# Designing a minibinder for a Streptomyces anti-sigma factor antagonist

The target is an anti-sigma factor antagonist from Streptomyces.

Target sequence: MTPPANPHARTRVNGPCTVVELTGEIDLATAGFVADQLDAVTAAAAVDVLVDLRGVGFFDCSGLRVLCRAQDRAVRGGGRLRVVCDQPSLHRLFRATGLLGRFPPLASLPDGVTDNRTE

Starting binder sequence: MISEEELEQIRQQIVLDLWRIAERLDPSHAAEYSKVSRRVQKMLDLVDDIAEAEEAAEKRGKSPSRKFRLAMEKLLRRLRDLLAAFRARIR

In silico complex, binder last:
């Protein structure tokens, strides 16, 4: 079940993966939009969630905490949550918080998942 | 002069302090947190950009710019002071 899009997050299903595309600036004031979307998609059992951060202009610890919660929810339901990002600043943020092990960033969507950013 | 390892340790401490603050933050401070977090992370990105530019210059055989290293050190110290002041205000 895909939740309706909101100002910072939209969801699509592509084969076995649920792709959640984030956009804009994610801080404490806006992280709730991301949390709402991710809570909805992680409510299902055995979800395979890909959170695409490549469209995000700013991302802080508020967003990281939302990702951690969502991953915990996905794992509890027998699924997983991975991230896609290519910004050096986000890589440094994951490294500084010790989260590279939980979220080894994928530079692009995995094979077999349609990437709307490529043409 | 701050070593590369010291710079990384300070950056990690600053980011982890932001994380810890967000964990226990009273919602009345959310707008101020967002403002502080944006300033801190943008300044850290600037420090990283300067460090990358300095490294590239060294590879081209240029002397390391002492001015850029001191500027990075000063920025990081100001970031720690900014966070300490913020933590004092939200106690």
């Amino acid at each position: 079940m895909t939740p309706p899009a909101n100002p910072h997050a939209r969801t699509r299903v592509n084969g076995p993966c649920t792709v959640v595309e984030l956009t804009g600036e994610i801080d404490l004031a806006t992280a709730g939009f991301v949390a709402d979307q991710l809570d909805a998609v992680t409510a299902a059992a055995a979800v395979d969630v890909l959170v695409d951060l490549r469209g995000v202009g700013f991302f802080d610890c508020s967003g990281l905490r939302v990702l951690c919660r969502a991953q915990d929810r996905a794992v509890r339901g027998g699924g997983r949550l991975r991230v896609v990002c290519d910004q050096p600043s986000l890589h440094r943020l994951f490294r500084a918080t010790g989260l590279l092990g939980r979220f080894p960033p994928l530079a692009s969507l995995p094979d077999g998942v349609t990437d709307n950013r490529t043409e | 002069m701050i070593s590369e390892e010291e710079l990384e340790q300070i950056r990690q401490q600053i980011v982890l302090d932001l994380w810890r603050i967000a964990e226990r933050l009273d919602p009345s401070h959310a707008a101020e947190y967002s403002k502080v977090s944006r300033r801190v992370q943008k300044m850290l990105d600037l420090v990283d950009d300067i460090a990358e530019a300095e490294e590239a210059a060294e590879k081209r055989g240029k002397s390391p710019s002492r001015k850029f290293r001191l500027a990075m050190e000063k920025l990081l110290r100001r970031l720690r002071d900014l966070l300490a002041a913020f933590r004092a205000r939200i106690r």

All structures and changes in binding described here are computed predictions, and none is a measurement.

## Binder helices 1 and 2 near target L28, R65 and R95

Q: On binder helix 1, E8 forms a salt bridge with target R95, and E23 rests against target R65. How does E8I/E23L compare with the starting design?

A: It underperforms in silico, so the starting design remains the current lead. L23 still meets R65 and binder A22 gains contact with target C61, but I8 has no steady partner. The lost salt bridge is a plausible cause, although this variant does not separate the substitutions.

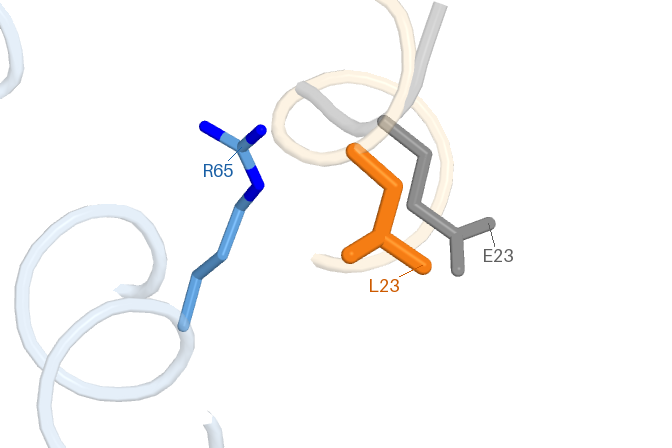
E23L beside target R65, with the old side chain gray, the new one orange and the target blue. In every panel, a dashed line is a polar contact in that particular model; the text goes by what most predictions agree on, which may be fewer bonds.

Q: Binder Y33, on helix 2, lies against L28 in a target loop. What does Y33S do?

A: Predicted affinity is much lower, and Y33 stays. Serine hardly reaches L28 and the binder shifts, separating its Q12 from target A96 and its A30 from L28. The aromatic ring probably gives this leucine a broad nonpolar surface that helps seat the binder.

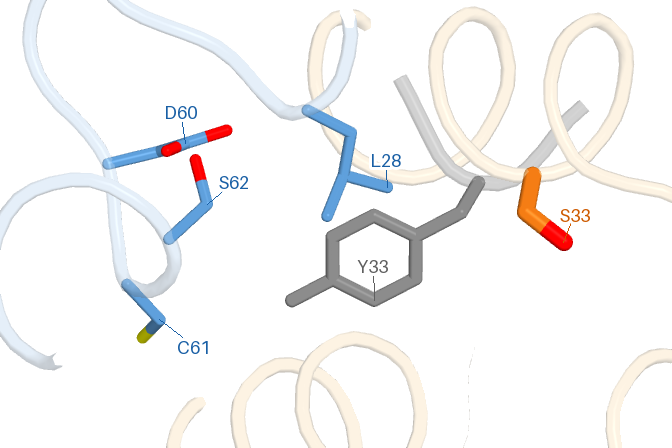
Y33S with target L28, D60, C61 and S62.

Q: Binder A22, on helix 1, only grazes target R65. Binder S34, on helix 2, contacts target D27 and hydrogen bonds to the backbone of target L28. How does A22M/S34N fare?

A: The predicted effect is positive, and this variant becomes the current lead. M22 reaches across target L28, C61, S62 and R65, while N34 keeps the serine's interactions. Contacts from binder W19 to target L99 and binder E23 to R65 disappear. The likeliest explanation is that flexible methionine fills space alanine leaves empty, though asparagine may also contribute.

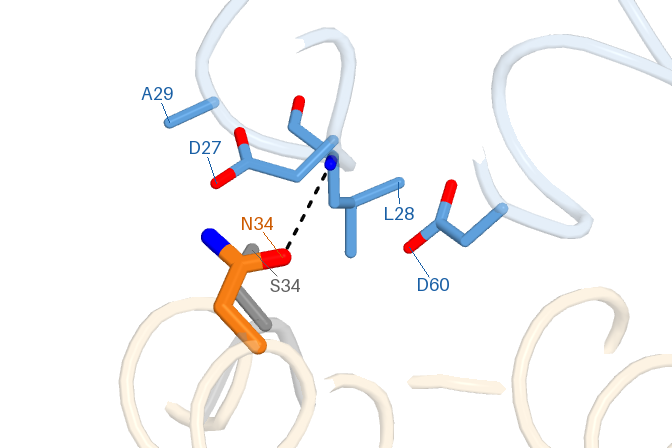
S34N with target D27, L28, A29 and D60.

## Around target R92, A96 and T97

Q: Binder D49, on helix 2, makes only glancing contact with target R92. What follows from D49S?

A: It outperforms the current lead in silico and is carried forward. S49 has no steady target contact, but binder L44 now meets R92, the backbone of binder Q41 hydrogen bonds to that arginine, and binder L16 rests on target T97. Q41 loses contact with target D60. The benefit seems indirect, perhaps a better seating of R92 along the helix.

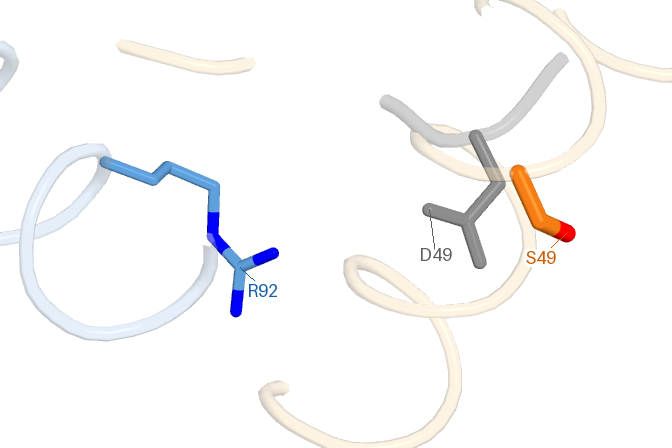
D49S with target R92.

Q: On helix 1, binder L16 sits against target A96 and T97. Does L16I change the prediction?

A: Predicted affinity is about the same, and the current lead keeps leucine. Isoleucine, which branches closer to the backbone, only brushes A96. Snug packing here appears to contribute little.

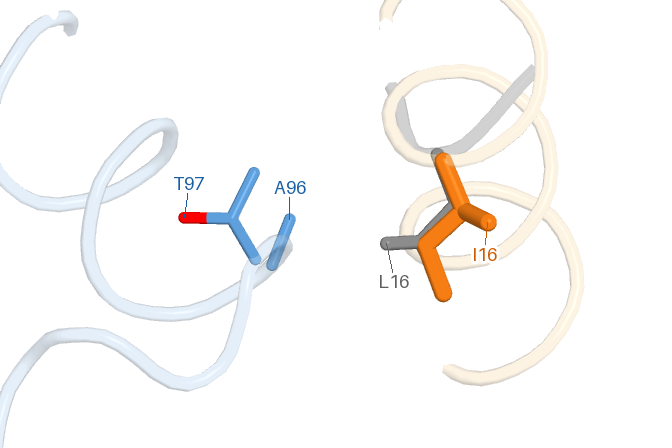
L16I with target A96 and T97.

Q: Binder E52, on helix 2, pairs with target R92 in the starting design but has no steady contact in the current lead. What about E52D?

A: The predicted effect is neutral, and the substitution is not adopted. D52 also lacks a partner, and the backbone bond from binder Q41 to R92 drops out. Shortening an unengaged side chain while keeping its charge presumably changes little.

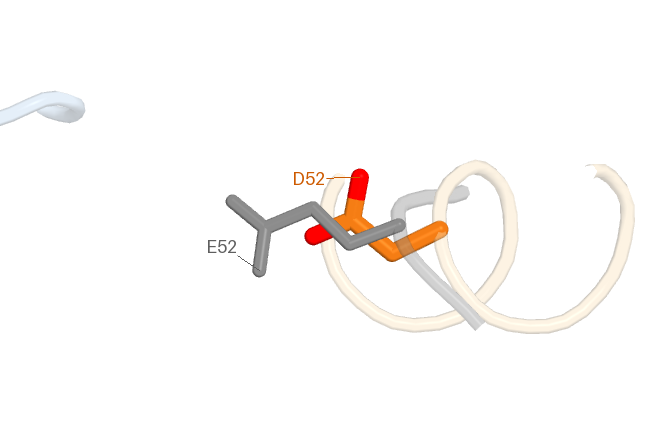
E52D, with no target residue close enough to draw.

## The target loops around E25 and F58

Q: Binder Y33 leans on target L28, while P64, in a binder loop, has no steady target contact. How does Y33F/P64L compare?

A: The pair is predicted to be tolerated, leaving the current lead unchanged. F33 still covers L28. Binder W19 gains target T97, while binder R38 packs less against target E25 and binder Q41 loses its backbone bond to target R92. Set beside Y33S, this suggests that the ring matters more than its hydroxyl.

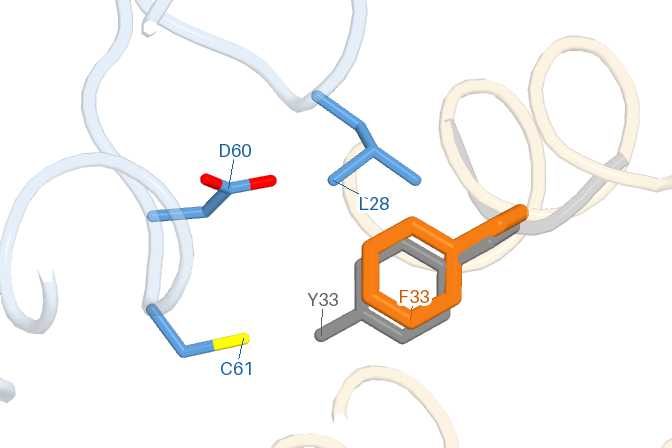
Y33F with target L28, D60 and C61.

Q: Binder L18, on helix 1, skims target C61. Binder R38, on helix 2, forms salt bridges with target E25 and D27 and lies against target F58. What happens with L18G/R38E?

A: The predicted effect is strongly negative, and the variant is dropped. The binder cannot be placed reliably, so there are no new contacts to interpret. Glutamate would be expected to repel the acidic loop, and glycine may destabilize helix 1. Either or both could be responsible.

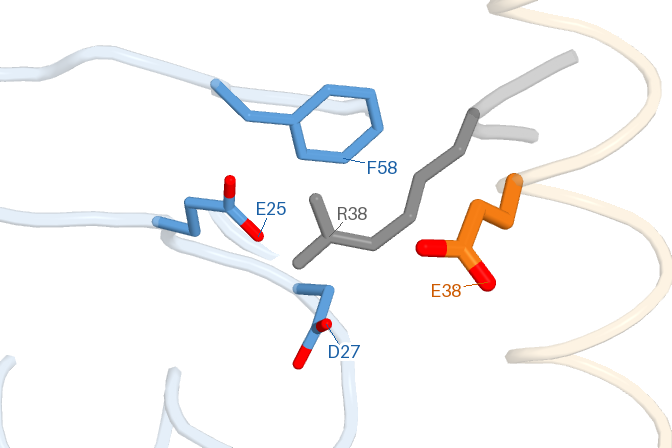
R38E with target E25, D27 and F58.

## Helix 2 along target R92, and positions outside the interface

Q: Binder L44 lies alongside target R92. What is the effect of L44S?

A: It performs about equally in silico, and L44 is retained. Serine still touches R92. Small rearrangements follow: binder S37 and R38 gain packing against target D60 and D27, respectively, while binder L16 leaves target T97 and binder Q41 loses its backbone bond to R92. A large hydrophobic side chain seems unnecessary here.

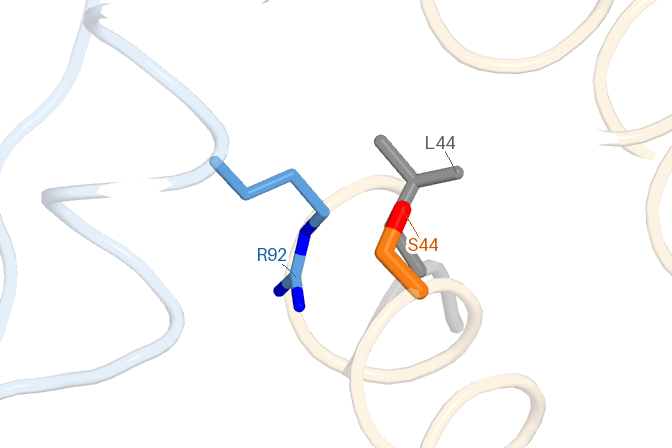
L44S with target R92.

Q: Binder Q41 contacts target F58 and hydrogen bonds to target R92, which also forms a salt bridge with binder D45. How does Q41S/D45N fare?

A: Predicted affinity is essentially unchanged, and the current lead stands. S41 keeps only the F58 contact, N45 just grazes target S89, and binder L44 leaves R92. Binder E52 now forms a salt bridge with R92, which may offset these losses.

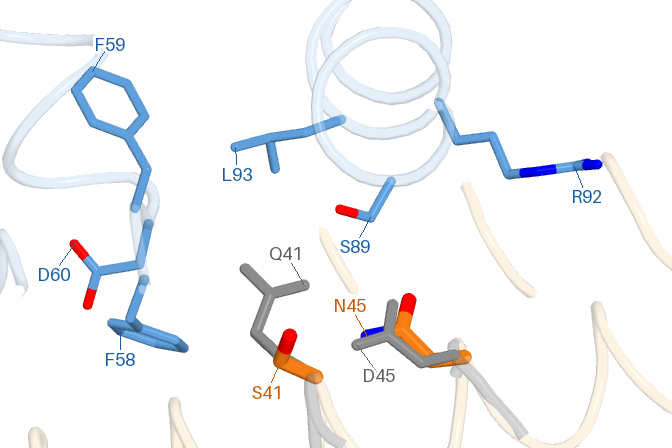
Q41S/D45N with target F58, F59, D60, S89, R92 and L93.

Q: Neither binder I10, on helix 1, nor binder K74, on helix 3, has a steady target contact. What does I10A/K74E do?

A: It is predicted to be advantageous, and both substitutions enter the current lead. Neither new residue engages the target. Binder N34 gains a hydrogen bond to target D27, while binder R38 loses packing against target E25 but keeps the salt bridge. The contacts do not clearly explain the gain.

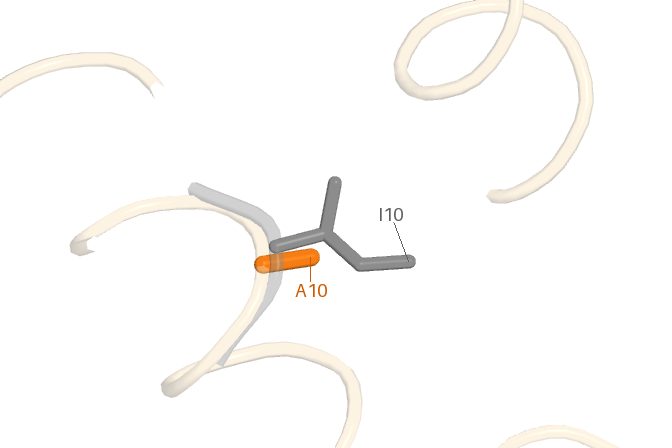
I10A, with no target residue within drawing range.

Q: Binder D48, on helix 2, forms a salt bridge with target R92. What is predicted for D48G?

A: Predicted affinity is lower, so D48 stays. Glycine scarcely meets R92, and binder Q41 and L44 lose their backbone bonds to it. New packing, including binder D45 against target S89, does not compensate. The aspartate probably holds R92 in place, and glycine may also loosen the helix.

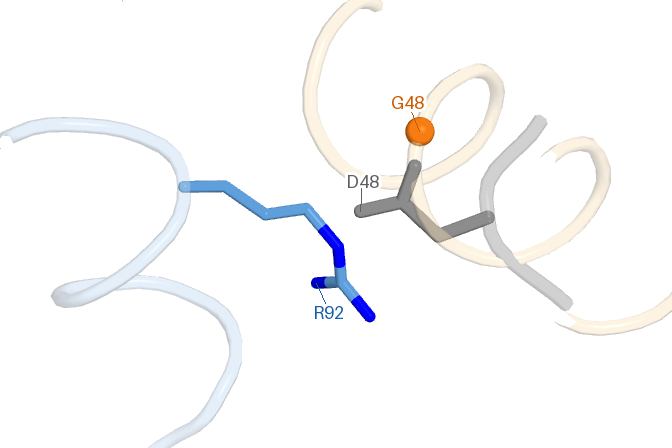
D48G with target R92.

## The charged patches and the surface around target C61

Q: Binder R38 pairs with target E25 and D27 and touches target F58. Binder L44 meets target R92 through packing and a backbone hydrogen bond. How does R38M/L44Y compare?

A: It underperforms by a wide margin in silico and is set aside. M38 keeps F58 but forms no salt bridges, Y44 hardly touches R92, and binder N34 loses its bond to D27. Since position 44 tolerates serine, the lost positive charge is the stronger suspect, though bulky tyrosine could carry its own cost.

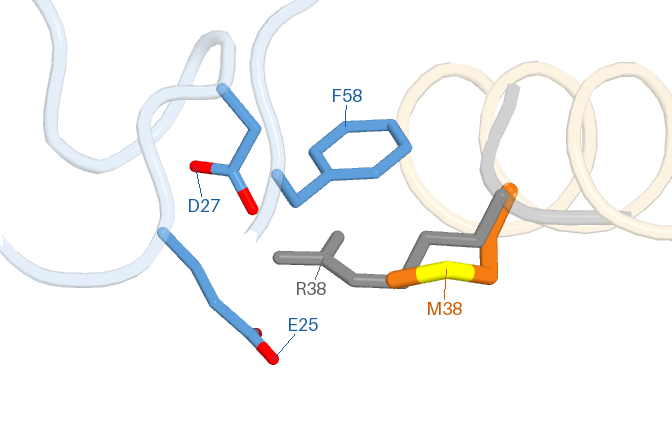
R38M with target E25, D27 and F58.

Q: On helix 1, binder Q12 touches target A96, and binder W19 spans target C61, L64 and R65. What follows from Q12R/W19R?

A: The pair is predicted to be damaging and is not kept. R12 still meets A96, while R19 touches C61 and target T97 but gives up L64 and R65. Several hydrogen bonds from binder helix 2 also vanish. Replacing a broad ring with a positive charge near R65 probably suits this surface poorly, but R12 may share the blame.

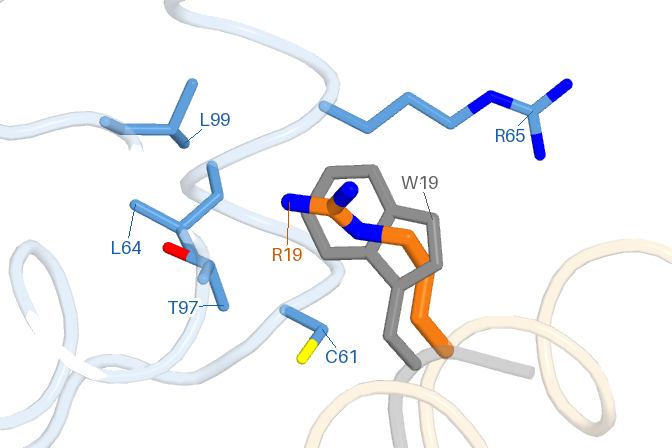
W19R with target C61, L64, R65, T97 and L99.

Q: Binder D45 and D48 both form salt bridges with target R92. What does D45N/D48N do?

A: The predicted effect is negative, and both aspartates remain. N48 still lies against R92 and N45 brushes it, but the salt bridges and the neighboring backbone bonds are gone. Asparagine nearly matches aspartate in size, so charge is the likely difference. The tolerated Q41S/D45N variant, by comparison, keeps D48.

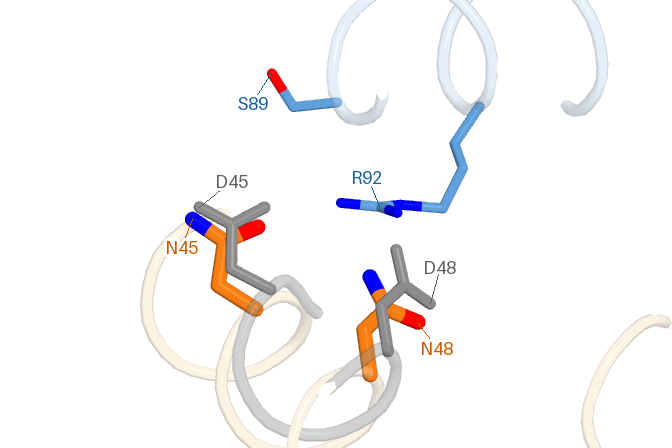
D45N/D48N with target S89 and R92.

Q: Binder E8 still pairs with target R95. How does E8L fare on its own?

A: This variant underperforms in silico, so E8 is retained. Leucine finds no steady contact, and a new salt bridge between binder E23 and target R65 does not make up the difference. Together with E8I/E23L, this points to a preference for negative charge opposite R95.

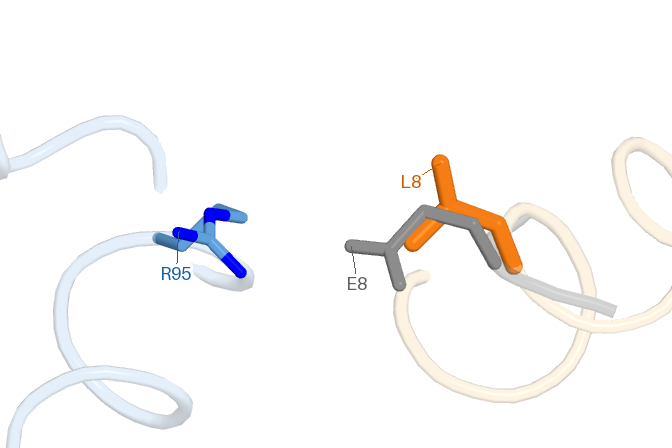
E8L with target R95.

## Packing against target L28 and F58

Q: Binder Y33 rests on target L28. Binder Q41 touches target F58 and hydrogen bonds to target R92 and the backbone of target F59. What happens with Y33F/Q41I?

A: Predicted affinity is far lower, and the current lead holds. F33 and I41 keep the packing, but the hydrogen bonds at position 41 disappear and binder L44 releases R92. Y33F is tolerated alongside P64L, so suspicion falls on isoleucine. Serine also lacks those bonds yet is tolerated in Q41S/D45N, suggesting that the trouble is a branched, nonpolar group in a polar spot.

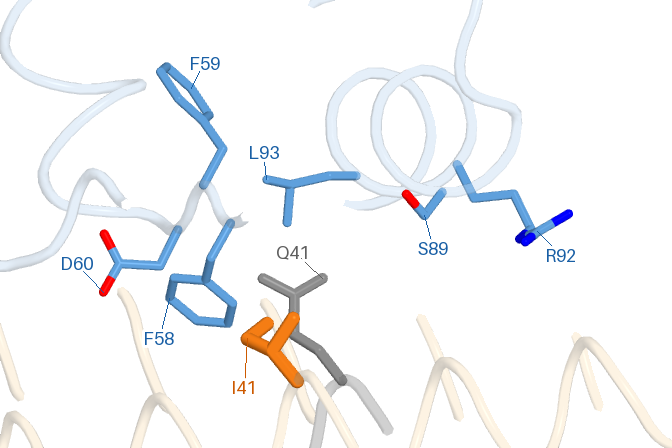
Q41I with target F58, F59, D60, S89, R92 and L93.

Q: Binder M22 nestles among target L28, C61, S62 and R65, and binder L44 adjoins target R92. What is the effect of M22F/L44M?

A: It is predicted to be severely damaging and is not adopted. Both new residues keep the same neighbors, but binder N34 loses its bond to target D27 and its packing against L28, and the backbone bonds to R92 disappear. A rigid ring may fit less well than methionine and displace nearby contacts, although M44 cannot be ruled out.

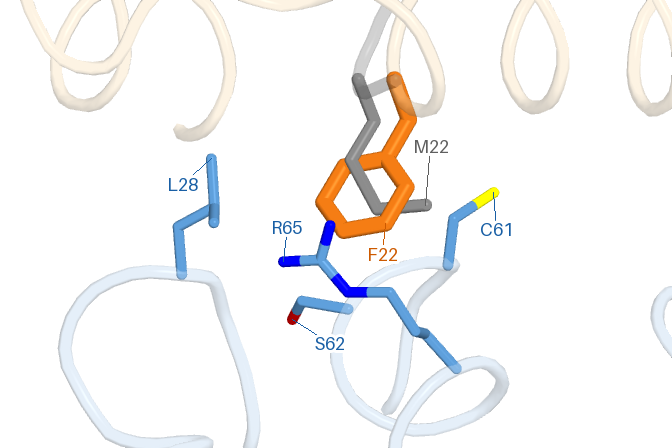
M22F with target L28, C61, S62 and R65.

## The whole interface

The best design carries I10A/A22M/S34N/D49S/K74E and far outperforms the starting design in silico, with a confidently predicted interface.

Final binder sequence: MISEEELEQARQQIVLDLWRIMERLDPSHAAEYNKVSRRVQKMLDLVDSIAEAEEAAEKRGKSPSRKFRLAMEELLRRLRDLLAAFRARIR

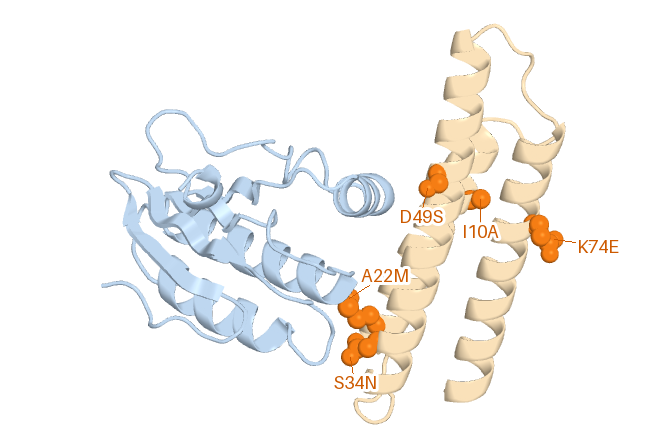
The final complex, with the target pale blue, the binder pale orange and side chains that differ from the start as orange spheres.

The predictions favor a nonpolar center: binder W19 and a flexible M22 over the surface around target C61 and R65, and an aromatic ring at binder position 33 against target L28. Binder Q12, V15 and L16 extend the packing to target A96 and T97. Polar binder residues N34, S37 and Q41 supply hydrogen bonds to the target loops.

Around this center, the predictions favor complementary charges: binder R38 for target E25 and D27, binder E8 for target R95, and binder D48, supported by D45, for target R92. Binder position 49 does better with serine than with another aspartate. They argue against removing the charges at binder positions 8, 38 and 48 or the ring at 33. With less certainty, because these come from paired substitutions, they also disfavor arginine at 19, phenylalanine at 22 and isoleucine at 41.